# Minibinder variants against a Gimesia Fe2OG dioxygenase domain-containing protein

A phenylalanine on a surface loop marks the binding site on this target, an Fe2OG dioxygenase domain-containing protein from Gimesia. The 63-residue minibinder meets that ring with side chains from its strands. Every structure and outcome here reflects a prediction model's reading of the interface, not an experiment.

Target sequence: MRRIIQLRNFLSKAECTALIERLESEGFREQFSGDRDRVVRARCVYEDRELAQSYWERIQSHVPDLSDTYTDGFSPYPHLHAPLKNFQSCGLNEVLRCYKYLPGEQFRRHEDFAFEWSETRRTFYTVLFYLNDAFTGGETTFDHTMVTPETGLAVIFPHELYHCGNRVETGVKYALRSDVIFEVPPQRLNAG

Starting binder: MSSRERIVRLALTEAELRAFAARHGIELPDDVENITVRAERDGATFDIFRNDDGDFAVEMTVR

Modelled complex:
Amino acid sequence: MRRIIQLRNFLSKAECTALIERLESEGFREQFSGDRDRVVRARCVYEDRELAQSYWERIQSHVPDLSDTYTDGFSPYPHLHAPLKNFQSCGLNEVLRCYKYLPGEQFRRHEDFAFEWSETRRTFYTVLFYLNDAFTGGETTFDHTMVTPETGLAVIFPHELYHCGNRVETGVKYALRSDVIFEVPPQRLNAG
Amino acid sequence: MSSRERIVRLALTEAELRAFAARHGIELPDDVENITVRAERDGATFDIFRNDDGDFAVEMTVR
């Protein structure tokens, strides 16, 4: 069974507050969908190499090897030629996506898209950080598990797990997304 | 037939999309702003579009 990893108090309340303030100063934009009547929720897209590196240093020991996640020859990405066992986690996506949900807003059941820079460097896991919890609703619901938002909680899960962001009933929800980057190191390129 | 399809979902920048398309022999229009392309190559179907987050996206259906 693919596991949903929850790391309570990963970010301090002070870190979450400071980040919300910074992102509000950058500004949230309504999410583009190609159809202006399909605004789902607002987001702020921010590239921050230093922040991603800092979070990576704190989270990397909690990231499962792909061979522990995908067993019995299963691969969610059958187009990849390198065996999953040859990929090693190496960082977090430096493009951070913060989603701001107002009351009534939700994200319907979906899988996450992976980011793929090459067949040997790409993401496999979503990392979601809850920056606040002064709202009702807004749970992240998987088929067999519900994650209740808690300020500073980090959640790691494989991109292909179906999930939804439940409707926010009251208050405002801030959730930050990054992704775990995996790559095939040079010494494993011919192991193949 | 044992056809359990897997849909691979990738988000890409424009440069990454063009590199991806070149690797798979998929022709793209010069202006990709409102791209919607479906191609079949090597036993897979590729759907290329802008996803709900506004990223360039490829859904690759693999058997």
């Amino acid at each position: 069974m693919r596991r949903i990893i929850q790391l309570r108090n990963f970010l301090s309340k002070a870190e979450c507050t400071a980040l919300i303030e910074r992102l509000e100063s950058e500004g949230f934009r309504e999410q583009f969908s190609g159809d202006r009547d399909r605004v789902v929720r607002a987001r702020c897209v921010y590239e921050d190499r230093e922040l991603a590196q800092s979070y990576w240093e704190r989270i990397q020991s909690h990231v499962p090897d792909l061979s522990d996640t995908y067993t019995d020859g299963f691969s969610p990405y059958p187009h990849l030629h390198a065996p999953l066992k040859n990929f090693q986690s190496c960082g977090l996506n430096e493009v951070l996506r913060c989603y701001k949900y107002l009351p009534g807003e939700q994200f319907r059941r979906h899988e996450d898209f992976a980011f793929e820079w090459s067949e040997t460097r790409r993401t496999f896991y979503t990392v979601l950080f809850y920056l606040n919890d002064a709202f009702t609703g807004g749970e992240t619901t998987f088929d067999h598990t519900m994650v209740t938002p808690e300020t500073g909680l980090a959640v790691i899960f494989p991109h292909e797990l179906y999930h939804c962001g439940n409707r926010v009933e009251t208050g405002v929800k801030y959730a930050l997304r990054s992704d775990v980057i995996f790559e095939v190191p040079p010494q494993r390129l011919n192991a193949g | 037939m044992s056809s359990r399809e897997r849909i691979v979902r990738l988000a890409l920048t424009e440069a990454e999309l063009r590199a991806f398309a070149a690797r798979h022999g998929i022709e793209l229009p010069d202006d990709v702003e409102n791209i919607t392309v479906r191609a079949e190559r090597d036993g897979a179907t590729f759907d290329i579009f802008r996803n709900d987050d506004g990223d360039f996206a490829v859904e690759m259906t693999v058997r």

The phenylalanine, target F113, lies against binder R9, F49, N51, A57 and E59. The binder's first strand forms backbone hydrogen bonds with target A114, while binder D53 and D55 face target R41, R43 and R97. Each candidate makes replacements in the current lead, initially the starting binder, and these carry forward only if it becomes the new lead.

## 1. Positions 6 and 10

The first strand receives R to D at position 6 and L to K at position 10. R6 contacts target P76 and P78 and forms a salt bridge with E111; L10 rests against target E116. The candidate comes out behind in the prediction. It has no reliable placement, though repulsion between D6 and target E111 may contribute.

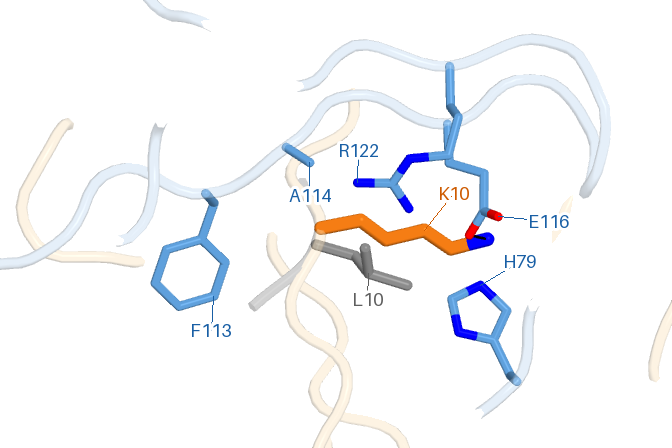
L to K at position 10 near target H79 and E116, with the old side chain gray, the new one orange and target residues blue. Each close-up shows one of several predicted models, with close polar atoms joined by dashes; the text counts only contacts that most of the models share.

## 2. Positions 3 and 9

S to E at position 3 alters a loop residue without stable target contacts. R to P at position 9 replaces a first-strand residue that pairs with target E111, touches F113 and hydrogen-bonds to A114 through the backbone. This is a poorer predicted binder, and its pose is uncertain. Proline lacks an amide hydrogen and probably disturbs strand pairing, besides removing the charge.

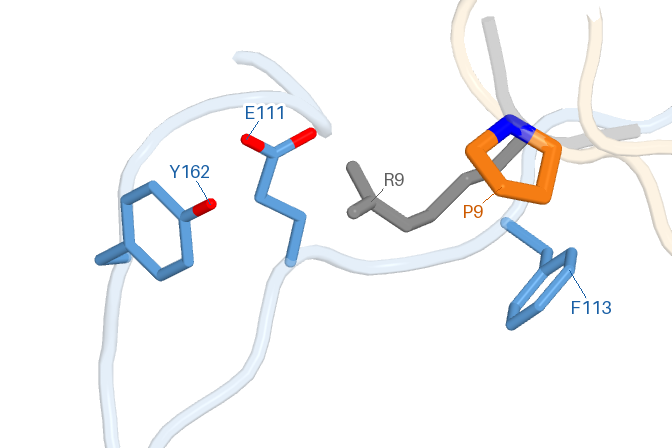
R to P at position 9, overlaid on the earlier pose beside target E111 and F113.

## 3. Positions 12 and 58

The replacements are L to F at position 12, in the first strand, and V to L at position 58, in the fourth. The old residues graze target E116 and F113, respectively. The candidate comes out ahead in the prediction and becomes the current lead. F12 lightly contacts target R97, F115 and E116, L58 still grazes target F113, and binder D53 gains a salt bridge to target R43. The ring's broader reach may help, but neither replacement is isolated.

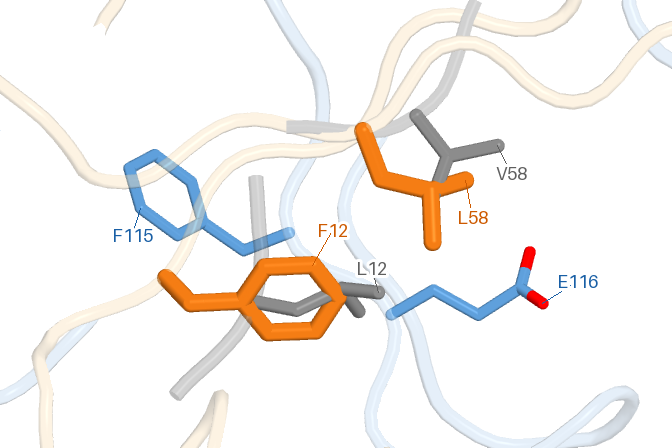
L to F at position 12 and V to L at position 58, with target F115 and E116.

## 4. Positions 11 and 51

A to Y at position 11 accompanies N to L at position 51. First-strand A11 lies against target F113 and F115 and bonds to the A114 backbone; third-strand N51 also meets target F113. The pair is computed to be strongly unfavorable. No dependable pose emerges, possibly because tyrosine is too bulky where the backbones meet.

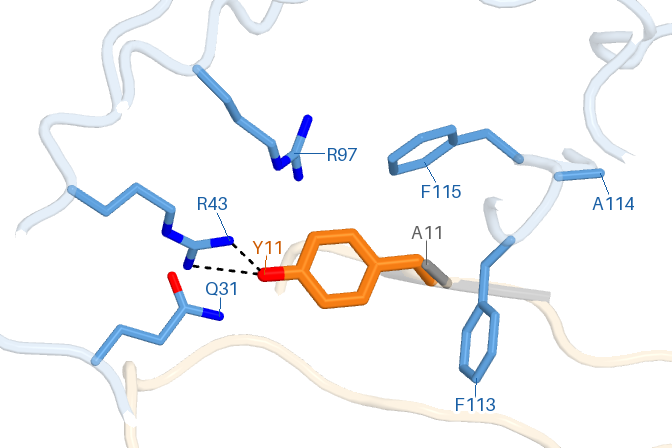
A to Y at position 11 among target F113, A114 and F115.

## 5. Positions 8 and 10

The first strand takes V to Y at position 8 and L to I at position 10. V8 touches target Y77 and H79, and L10 touches target A114 and E116. The prediction puts this candidate behind. Y8 spreads over target P76, Y77 and P78, while I10 keeps only target E116. Binder D53 trades its salt bridge with target R43 for a backbone hydrogen bond to Q31, suggesting a less suitable seating of the binder.

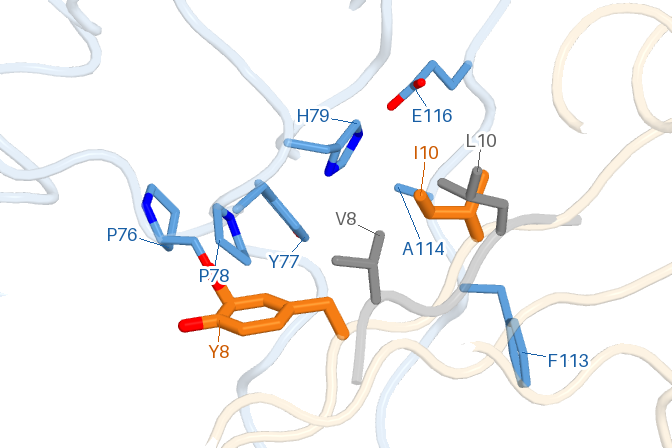
V to Y at position 8 and L to I at position 10, with target P76 through H79 and E116.

## 6. Positions 11 and 12

Here A to P at position 11 joins F to L at position 12. A11 pairs with the target A114 backbone, and F12 skims target R97, F115 and E116. The result is a much poorer predicted binder that cannot be placed with confidence. Proline plausibly disrupts the backbone pairing, although losing the ring may also matter.

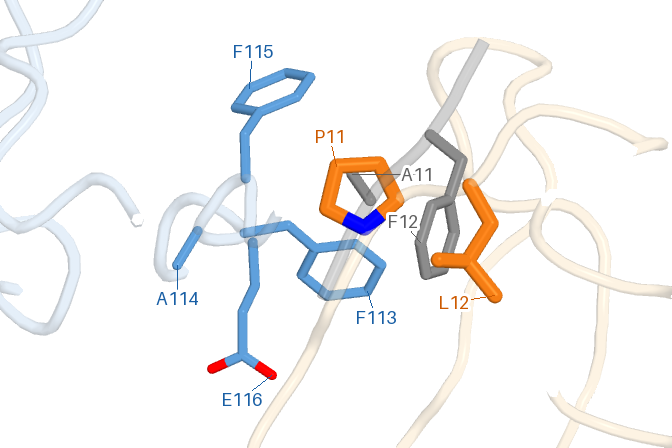
A to P at position 11 and F to L at position 12, beside target F113 through E116.

## 7. Positions 10 and 62

This candidate carries L to F at position 10 and V to I at position 62. L10 contacts target A114 and E116, while fourth-strand V62 just reaches target H79. The combination is computed to be unfavorable. Both new side chains meet target H79, F10 retains target E116, and binder V8 gains target P78. These added contacts do not explain the decline.

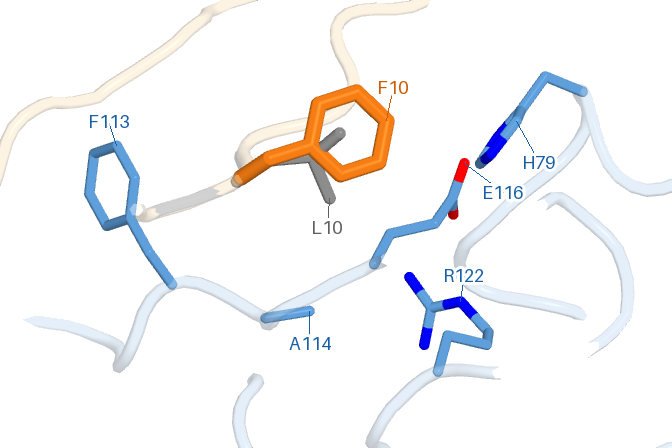
L to F at position 10 near target H79, A114 and E116.

## 8. Positions 49 and 54

F to L at position 49 falls in the third strand, and G to Y at position 54 in the fourth. F49 leans on target F113, and the G54 backbone hydrogen-bonds to target R43. The candidate comes out far behind in the prediction. Y54 touches target F113 and F115 and hydrogen-bonds to R177 and the F113 backbone, but L49 has no lasting contact. Binder D55 loses its salt bridge to target R97, and binder M60 leaves target H79. The losses apparently outweigh what tyrosine adds.

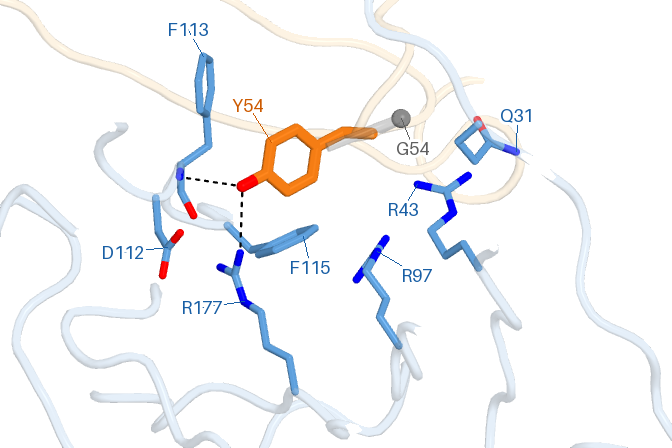
G to Y at position 54 among target R43, F113, F115 and R177.

## 9. Positions 6, 9 and 52

The replacements are R to Y at position 6, R to I at position 9 and D to H at position 52. R6 touches target P76 and P78, R9 engages target E111, F113 and A114, and loop residue D52 meets target F107. Together they are computed to be highly unfavorable, leaving the pose unresolved. Removing positive charge near target E111 is one plausible cause.

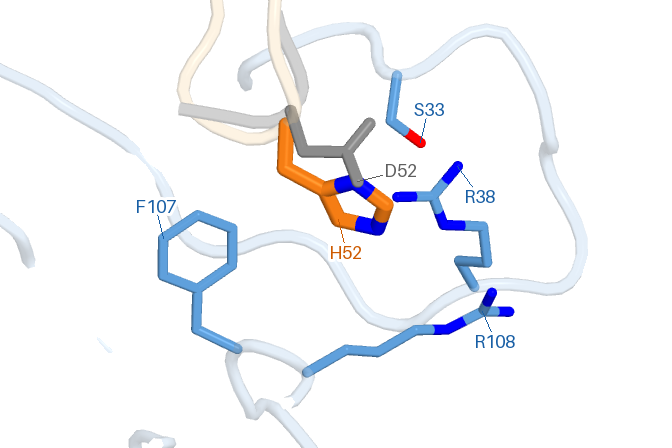
D to H at position 52, overlaid on the earlier pose near target S33 and F107.

## 10. Positions 10 and 12

L to K at position 10 is combined with F to I at position 12. L10 sits against target A114 and E116, and F12 brushes target R97, F115 and E116. A far poorer predicted binder results, with no trustworthy pose. Despite the nearby glutamate, this stretch may need nonpolar bulk more than another positive charge.

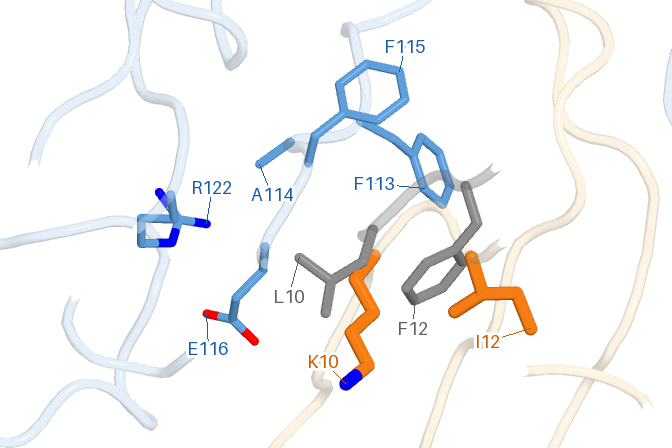
L to K at position 10 and F to I at position 12, with target A114, F115 and E116.

## 11. Positions 53 and 57

D to A at position 53 comes with A to L at position 57. Loop residue D53 forms salt bridges with target R41 and R43 and hydrogen-bonds to Y99; fourth-strand A57 touches target F113. In the prediction, the candidate falls behind. A53 only grazes target Q31 and R43. L57 keeps contact with target F113, but binder F49 loses it, while binder R6 regains its salt bridge to target E111. Lost charge pairing at position 53 and crowding around the ring could both contribute.

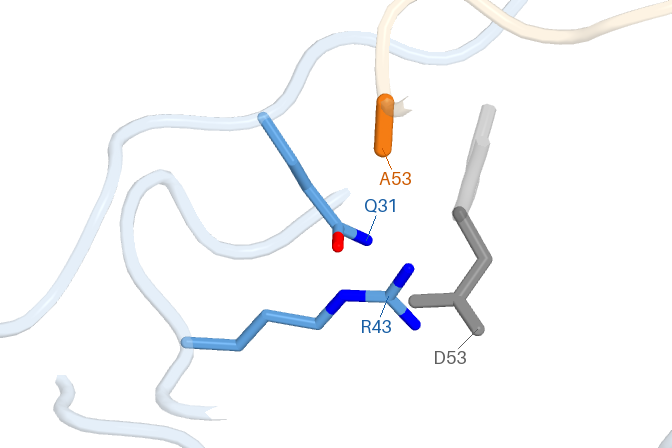
D to A at position 53 near target Q31 and R43, with the old binder overlaid on the new pose.

## 12. Positions 16 and 58

E to Q at position 16, in the first helix, is paired with L to V at position 58. E16 hydrogen-bonds to target W117, and L58 skims target F113. The candidate comes out about level in the prediction, so the current lead stays. Q16 and V58 lightly touch those same partners, and binder D53 loses its salt bridge to target R43. Neither that bridge nor L58 seems essential, which points tentatively to F12 as the useful replacement in candidate 3.

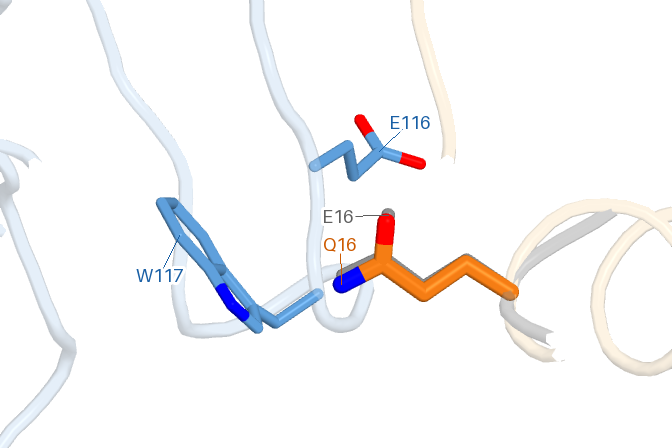
E to Q at position 16 near target E116 and W117, with the old binder overlaid on the new pose.

## 13. Positions 9 and 55

R to E at position 9 reverses a charge, and D to E at position 55 lengthens a fourth-strand side chain. R9 forms a salt bridge with target E111, as D55 does with target R43 and R97. The prediction places this candidate far behind, without a settled pose. E9 probably repels target E111, and the longer E55 may fit the arginines less well.

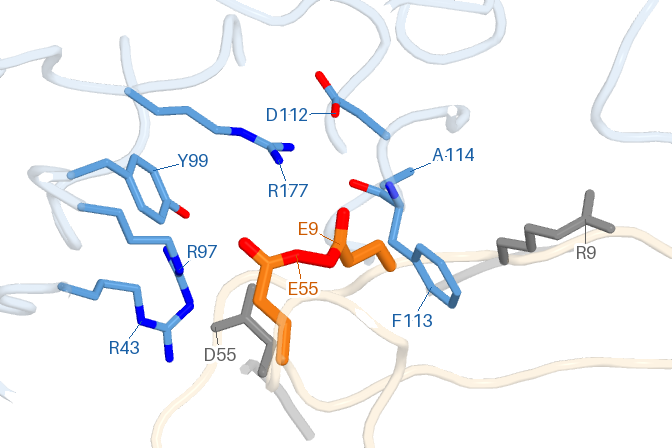
R to E at position 9 and D to E at position 55, overlaid on the earlier pose with target R43, R97 and F113.

## 14. Positions 7, 13 and 58

This candidate has I to T at position 7, T to M at position 13 and L to V at position 58. First-strand I7 has no consistent target contact, loop residue T13 touches target V95, and L58 grazes target F113. It is a better predicted binder and becomes the current lead. T7 brushes target E111, M13 makes no stable contact, and V58 still grazes target F113.

Elsewhere, binder L10 moves from target A114 to H79, binder F12 and D55 settle against target E116 and F115, respectively, and binder E16 loses its hydrogen bond to target W117. The gain may come from this adjusted fit, with no single replacement clearly responsible.

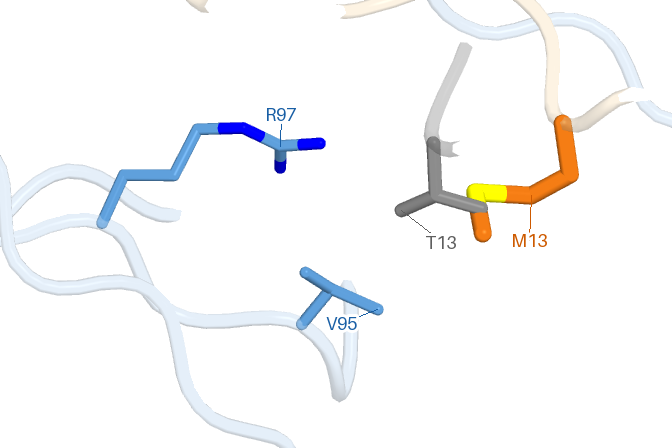
T to M at position 13 near target V95 and R97.

## 15. Positions 10 and 57

L to A at position 10 is made alongside A to L at position 57. L10 now lies against target Y77 and H79, and A57 against target F113. These replacements are computed to be strongly unfavorable, and the binder's placement is uncertain. Alanine may leave a gap at the first site while leucine crowds the second.

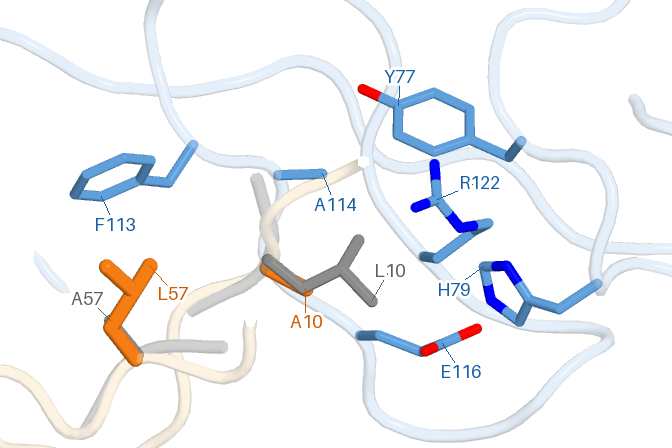
L to A at position 10 and A to L at position 57, with target Y77, H79 and F113.

## 16. Positions 8 and 9

The first strand receives V to A at position 8 and R to L at position 9. V8 contacts target Y77 and P78, and R9 engages target E111, F113 and A114. This is a much poorer predicted binder. The pose shifts, with A8 grazing target F107 and L9 meeting target F107, H110 and F113. Binder N51, D53 and D55 lose their respective links to target F113, R41 and F115. Arginine at position 9 may help hold the strand in register, though the smaller A8 could share responsibility.

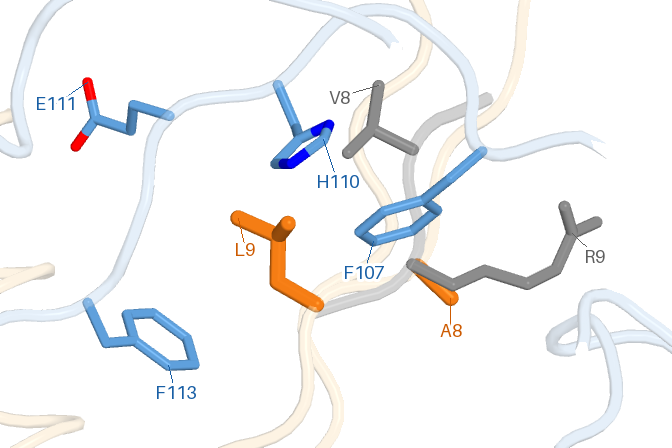
R to L at position 9 and V to A at position 8 near target F107, E111 and F113, with the old binder overlaid on the new pose.

## 17. Positions 16 and 52

E to G at position 16 accompanies D to Y at position 52. E16 touches target W117; D52 hydrogen-bonds to target S33, contacts F107 and lies near the like-charged target D35. The pair is computed to be favorable, making this the current lead. G16 has no stable target contact. Y52 forms a backbone hydrogen bond with target F32 and nestles against V39, F107 and F113, while binder R23 gains contact with target E119. Covering a hydrophobic patch and relieving repulsion are likely benefits, although the tyrosine is not tested alone.

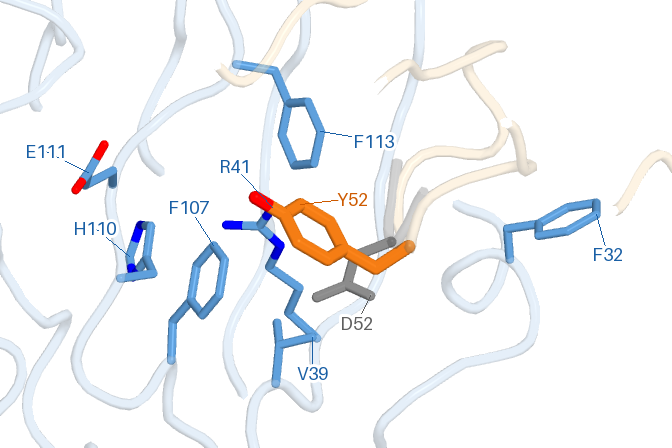
D to Y at position 52 among target F32, V39, F107 and F113.

## The final design and what the predictions favor

Candidate 17 is the best overall, a far better predicted binder than the start, with a confidently modelled interface. It carries T7, F12, M13, G16 and Y52, with position 58 back to valine.

Final binder: MSSRERTVRLAFMEAGLRAFAARHGIELPDDVENITVRAERDGATFDIFRNYDGDFAVEMTVR

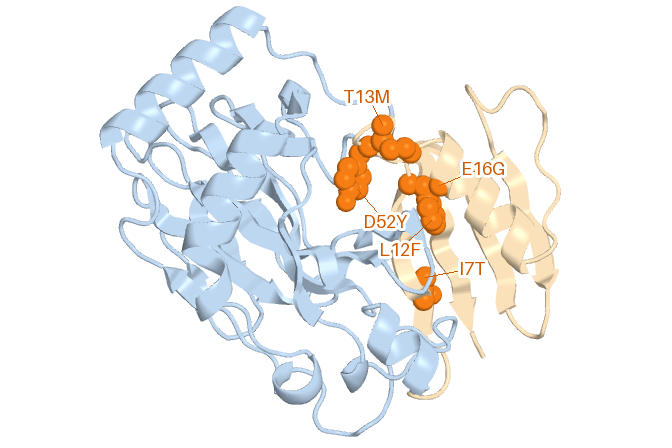
The final complex, with the target pale blue, the binder pale orange and side chains that differ from the start as orange spheres.

Because replacements come in groups, preferences at single positions are inferences. The predictions favor a first strand paired with the target backbone at A114 and E116. That strand does best with arginine at position 9 for target E111, a small alanine at 11 and probably an aromatic ring at 12. Binder V8 and L10 supply moderate nonpolar bulk for target Y77 and H79.

Around target F113, the predictions favor binder F49, N51 and a small A57, with a tyrosine at 52 extending toward target V39 and F107. Aspartates at binder positions 53 and 55 suit target R41, R43 and R97, with glycine between them.

The predictions disfavor proline in the pairing strand, loss of binder R9, and added bulk at positions 11, 54 or 57. Candidates that exchange L10 or put acidic side chains near target E111 also fall behind. Extra contacts appear most useful when they leave the backbone pairing, the main charge pairs and the enclosure of target F113 intact.